The target is a MarR family winged helix-turn-helix transcriptional regulator from Hoylesella nanceiensis, possibly just one domain of the protein.

Target sequence: MTYEQLKLERQLCFRLYTASRLTTQTYEPFLKQLGITYTQYLVLLVLWEKDDQPINDIGKTLLLGINTISPLIKRMEAQGLVARHNSDKDKRQQLVYLTPKGKEMKEKAAKIPGYM

Starting minibinder: GKLTEEERKERYDKAIDKMIENNDKAEKYKDLTIEAHKKGDPKVDKYFRKAMFYLIEVLQIAEELLSQ

Nothing here is measured in the lab: the structures and the effects on binding are all computational predictions.

The first candidate is Asn23Ser, in the binder's first helix, where the asparagine hydrogen bonds to the target's Arg15 and packs against its Thr18. The change is predicted to be helpful and gives the new working design. Serine only grazes the target's Arg15, Thr18 and Leu22, and the binder's Val58 loses its contact with the target's Ala19. A smaller side chain may let the helix settle more comfortably, but the contacts themselves don't explain the gain.

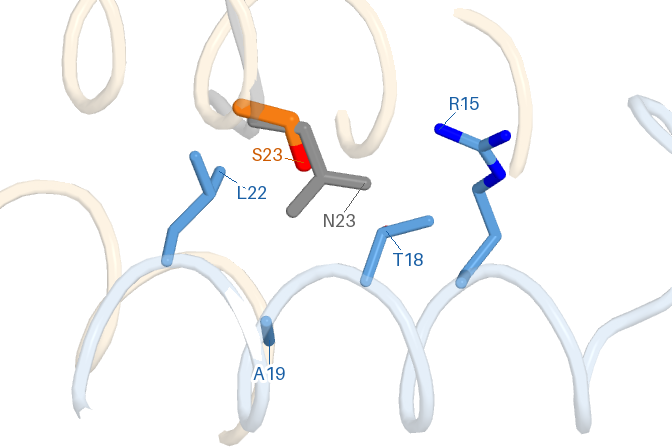
Asn23Ser beside the target's Arg15, Thr18, Ala19 and Leu22, with the old side chain in gray, the new one in orange and target residues in blue. Each close-up shows one of several predicted models, with close polar atoms joined by dashes; some don't hold up in repeat predictions, and the text doesn't count them.

One turn along, Glu27Lys reverses the charge of a residue that rests on the target's Leu22. This is predicted to be harmless, with no real gain, so the working design keeps Glu27. Lysine rests on the same leucine. Both side chains have a hydrocarbon stem, which probably matters more here than the charge at the tip.

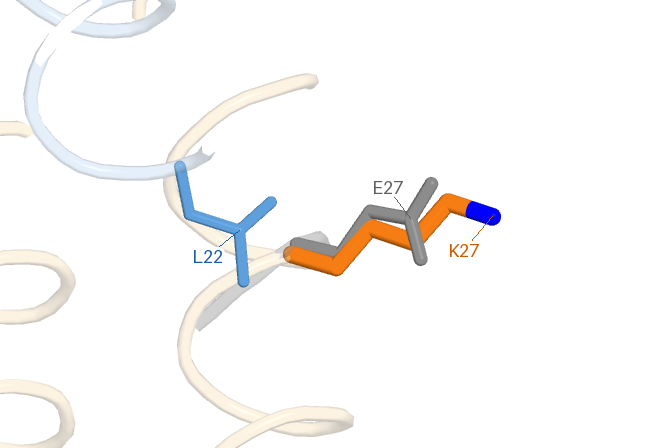
Glu27Lys next to the target's Leu22.

The next candidate combines Asp17Gln in the first helix with Val44Phe in the second. Asp17 forms a salt bridge with the target's Arg10, while Val44 packs against the target's Phe30. Together the changes are predicted to be very harmful, and neither is kept.

Gln17 has no stable contact with the target. The binder's Asp13 loses its backbone hydrogen bond to Arg10, and the binder's Lys9 ends up near that arginine, positive against positive. Phe44 reaches both Phe30 and Pro113 on the target, but the binder's Thr33 and Asp45 come off Thr26 and Pro113, respectively. Lost charge pairing and crowding by the new ring are both plausible causes, and this candidate can't separate them.

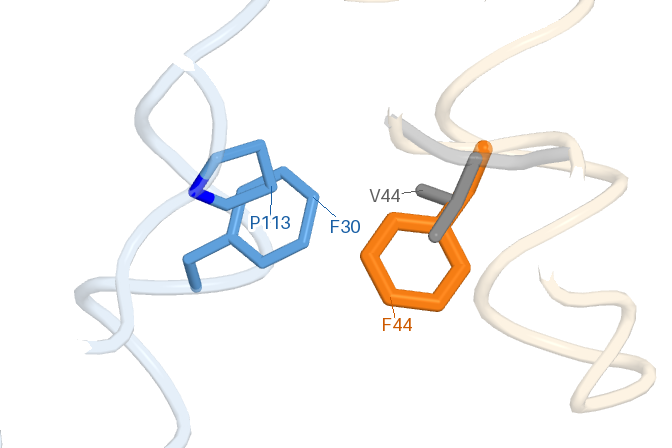
Val44Phe with the target's Phe30 and Pro113.

Leu59Phe alters a residue in the second helix that only brushes the target's Leu16. The prediction is that it is helpful, and Phe59 joins Ser23 in the working design. The ring packs against the target's Leu16 and Ala19, and the binder's Val58 regains its contact with Ala19. The likely explanation is that leucine leaves some space over this nonpolar patch, which the larger hydrophobic side chain fills.

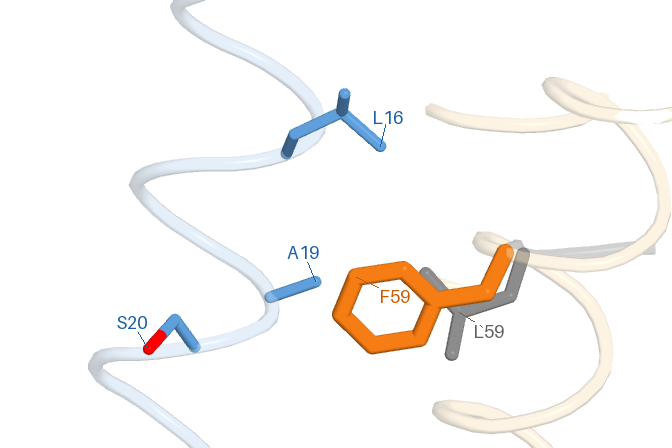
Leu59Phe near the target's Leu16, Ala19 and Ser20.

Also in the second helix, Ala51Met replaces an alanine in faint contact with the target's Thr26. It comes out as very harmful in the prediction, so Ala51 stays. Methionine does pack against Thr26, but other contacts disappear: binder Lys30 with target Gln25, binder His37 with target Pro29, and binder Phe48 with target Phe30. The long side chain seems to act as a wedge. A light contact, then, doesn't always mean there is room to spare.

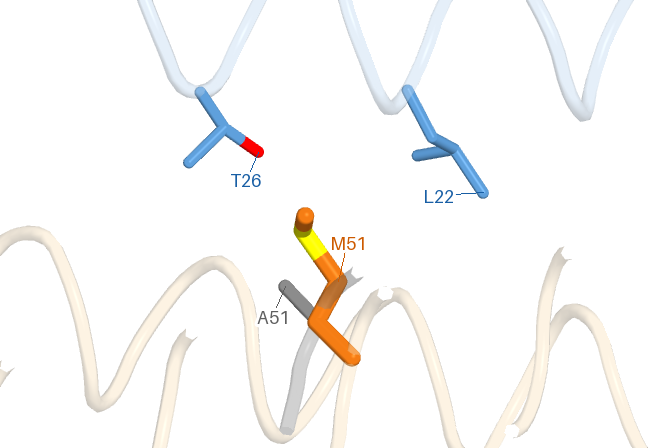
Ala51Met with the target's Leu22 and Thr26.

Back in the first helix, Met19Asp changes a residue that lies against the target's Leu12 and Arg15. This is predicted to be strongly harmful and is dropped. Aspartate leaves Leu12 and hardly reaches Arg15, forming no salt bridge with it. The binder's Ile16 picks up Leu12, and its Ser23 and Val58 engage Arg15, while its Lys30 loses a hydrogen bond to the target's Gln25. Those new contacts apparently can't make up for putting a short, charged group where methionine covers a hydrophobic surface.

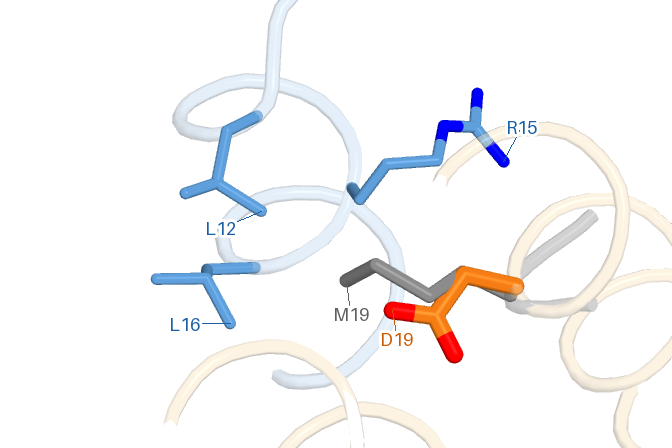
Met19Asp among the target's Leu12, Arg15 and Leu16.

Next door, Ile20Arg replaces an isoleucine that packs against the target's Arg15. The predicted effect is very harmful, and the working design retains Ile20. The new arginine still packs there and forms a salt bridge with the target's Glu9, but it also brings its positive charge close to that of Arg15. Elsewhere, the binder's Ile16 gains the target's Leu12 and the binder's Met52 loses the target's Tyr27. Repulsion, along with the loss of a compact nonpolar side chain, probably outweighs the salt bridge.

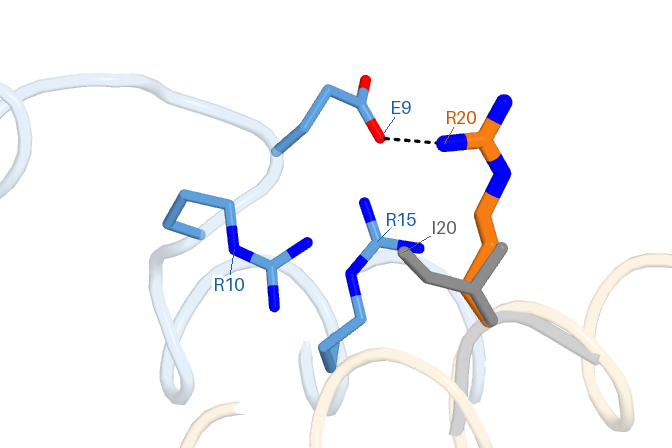
Ile20Arg with the target's Glu9, Arg10 and Arg15.

Another candidate pairs His37Phe with Ile56Thr. His37, near the end of the first helix, packs against the target's Pro29 and Phe30 and hydrogen bonds to its Gln33. Ile56, in the second helix, has no lasting contact with the target. The pair is predicted to be helpful, and both changes enter the working design.

Phe37 keeps the packing on Pro29 and Phe30 and now leans on Gln33 without the hydrogen bond. Thr56 stays out of the interface, and the binder's Lys30 gives up a contact with the target's Leu22. A nonpolar ring is a sensible partner for proline and phenylalanine, but neither change is tested alone, so the credit belongs to the pair.

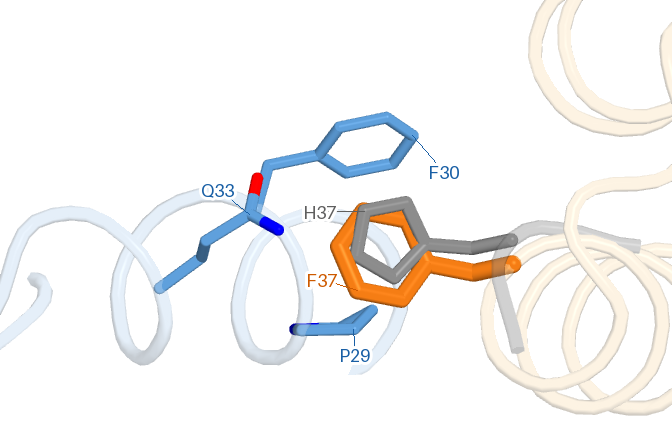
His37Phe beside the target's Pro29, Phe30 and Gln33.

Asn22Tyr concerns a first-helix residue that makes no steady contact with the target. The calculation finds it harmless but no improvement, and Asn22 remains. Tyrosine doesn't engage the target either, which is presumably why the extra bulk makes so little difference.

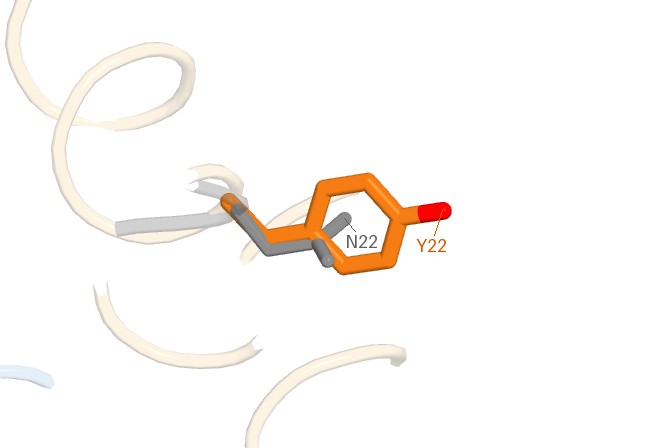
Asn22Tyr, with no target residue near enough to be drawn.

Ala26Gly and Ala62Leu come as one candidate. Ala26, in the first helix, just touches the target's Leu22, and Ala62, in the second, skims the target's Leu12 and Leu16. The combination is predicted to be very harmful, so both alanines stay.

Gly26 has no stable target contact, while Leu62 packs against both Leu12 and Leu16. The binder's Ile16 and Lys30 gain contacts with Leu12 and Leu22, respectively, but its Leu55 comes off the target's Ala19 and its Leu66 off Leu12. Glycine tends to destabilize helices, and the bigger residue at 62 may displace its neighbors. Either or both could be responsible.

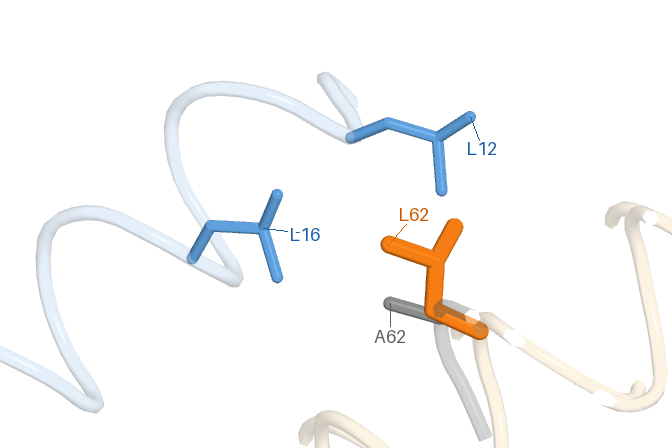
Ala62Leu with the target's Leu12 and Leu16.

Ser23Ala with Ala62Glu revisits two binder positions. Ser23 lightly touches the target's Arg15, Thr18 and Leu22, and Ala62 is in slight contact with its Leu12 and Leu16. This pair is predicted to be harmful and is not carried forward. Ala23 only grazes Leu22. Glu62 packs against the two leucines, placing a charge by a hydrophobic patch, and the binder's Leu66 again loses Leu12. Seeing that loss with both larger residues at 62 suggests that space is tight, though each comes with a second change that may contribute.

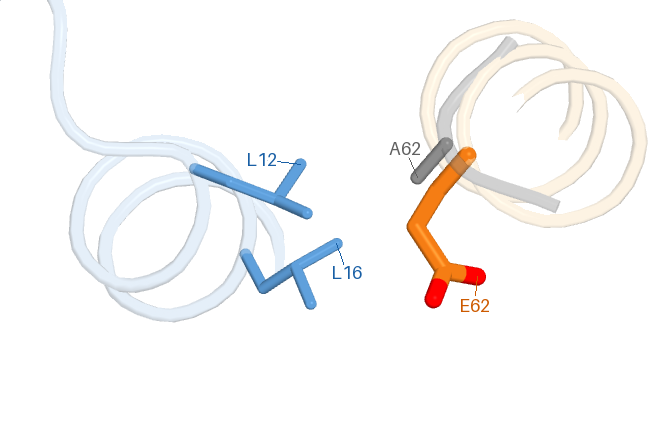
Ala62Glu next to the target's Leu12 and Leu16.

Met52Phe sits in the middle of the second helix, where methionine packs against the target's Thr23, Thr26 and Tyr27. The change is predicted to be harmful, leaving Met52 in place. Phenylalanine touches the same residues, but the binder's Thr33 loses the target's Thr26. A flexible methionine can probably follow this surface more closely than a rigid ring can.

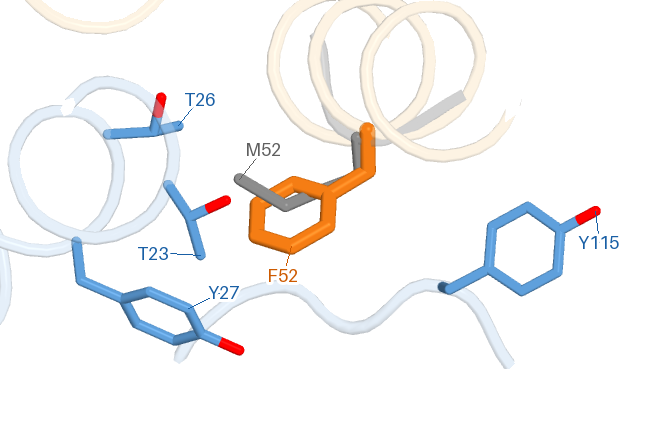
Met52Phe near the target's Thr23, Thr26, Tyr27 and Tyr115.

A turn earlier, Phe48Asn replaces a ring that contacts the target's Thr26, Tyr27, Phe30 and Pro113. Here the prediction is severely harmful, and the working design keeps Phe48. Asparagine hydrogen bonds to the backbone of Pro113 but gives up all of the ring's packing. The binder's Thr33 also leaves Thr26, while its Ala62 gains the target's Leu16. A hydrogen bond seems a poor substitute for filling this largely hydrophobic site.

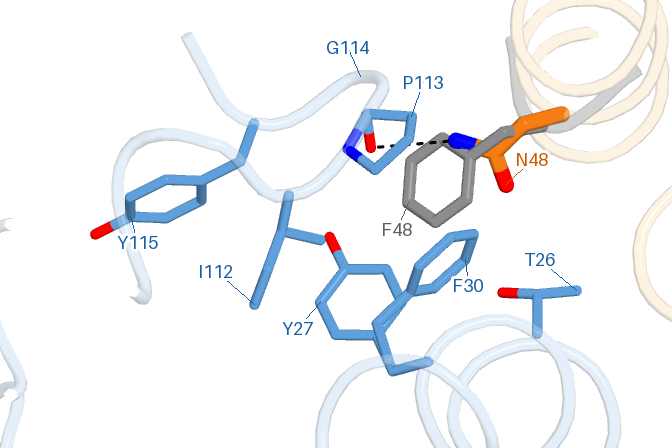
Phe48Asn among the target's Thr26, Tyr27, Phe30 and residues Ile112 to Tyr115.

In the first helix, Ile34Thr changes a residue that rests on the target's Pro29. It is predicted to be harmless, without being an advance, so Ile34 stays. The smaller, more polar threonine only brushes the proline, which suggests that this contact contributes little.

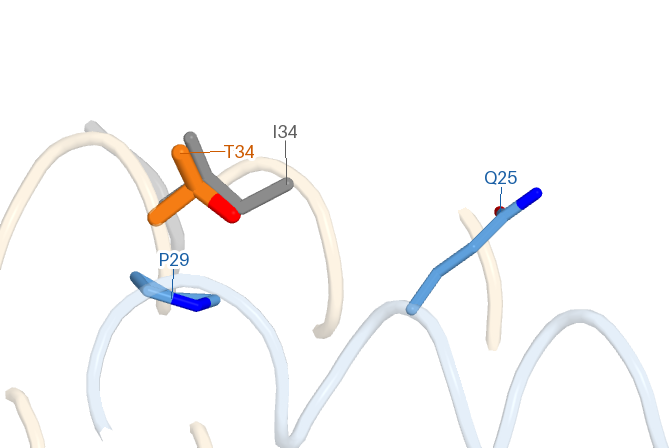
Ile34Thr beside the target's Gln25 and Pro29.

Leu66Met is near the binder's C terminus, where leucine packs against the target's Leu12. This too is harmless by prediction, and the working design continues with Leu66. Methionine keeps the contact, so a different hydrophobic side chain of similar size appears to serve about as well.

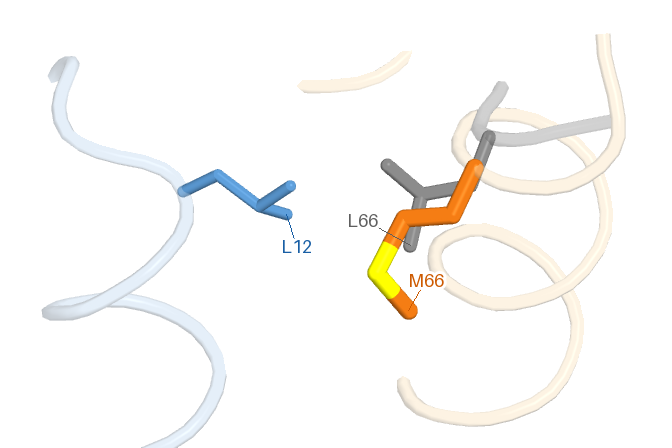
Leu66Met with the target's Leu12.

Asp17Tyr and Leu66Lys together alter the residue that salt bridges to the target's Arg10 and the one that rests on its Leu12. They are predicted to be harmful, and both are discarded. Neither new side chain holds a steady contact with the target, and the binder's Asp13 loses its backbone hydrogen bond to Arg10, as it does in the Asp17Gln candidate. The cost could come from the missing salt bridge, the missing hydrophobic contact, or both.

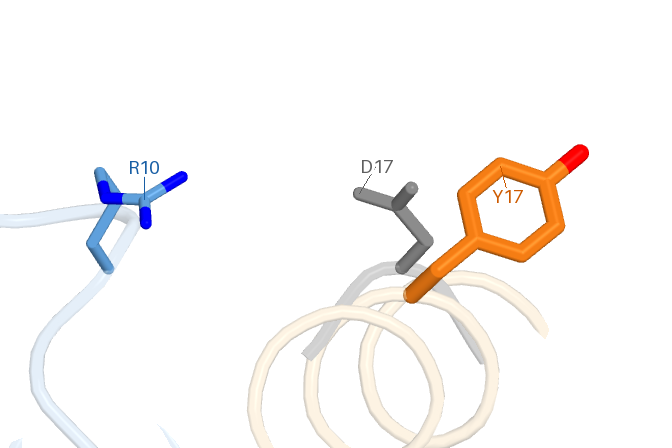
Asp17Tyr near the target's Arg10.

The best design overall carries Asn23Ser, His37Phe, Ile56Thr and Leu59Phe. It is predicted to be much better than the starting binder, and its interface is modelled with confidence.

Final sequence: GKLTEEERKERYDKAIDKMIENSDKAEKYKDLTIEAFKKGDPKVDKYFRKAMFYLTEVFQIAEELLSQ

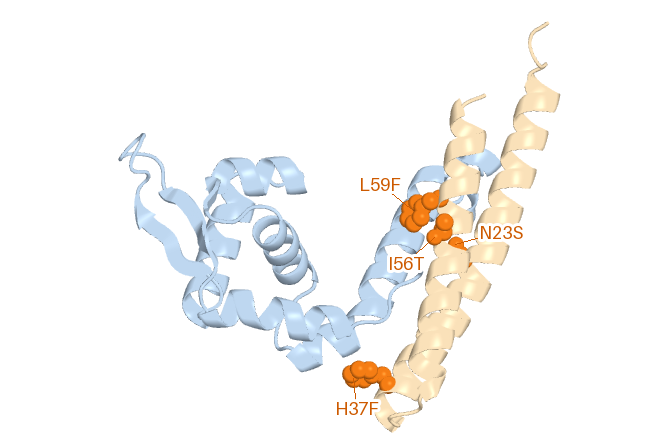
The whole final complex, with the target in pale blue, the binder in pale orange and the side chains that differ from the start as orange spheres.

For this target, the predictions favor a mostly hydrophobic face across both binder helices, with acidic residues toward one end. There, the binder's Asp13 and Asp17 pair with the target's Arg10, and its Tyr12 hydrogen bonds to the backbone of Arg10 and Leu12. Asp17 looks worth keeping, though it is only ever replaced alongside another change. Binder positions 19 and 20 favor nonpolar side chains against the target's Leu12 and Arg15, and position 66 accepts leucine or methionine against Leu12.

Farther along, the predictions favor the small serine at binder position 23, phenylalanine at 59 over the target's Leu16 and Ala19, flexible methionine at 52, and phenylalanine at 48 against the target's Tyr27, Phe30 and Pro113. Phe37 also appears to suit the target's Pro29 and Phe30, with the caveat that it arrives together with Thr56. Binder positions 22, 27 and 34 tolerate the substitutions tried.

The predictions argue against aspartate at 19, arginine at 20, and added bulk at 51 and possibly at 44 and 62. They also warn against giving up well-fitted hydrophobic packing for a new hydrogen bond or salt bridge. Larger side chains are favored only where they fill a gap and leave the surrounding contacts intact.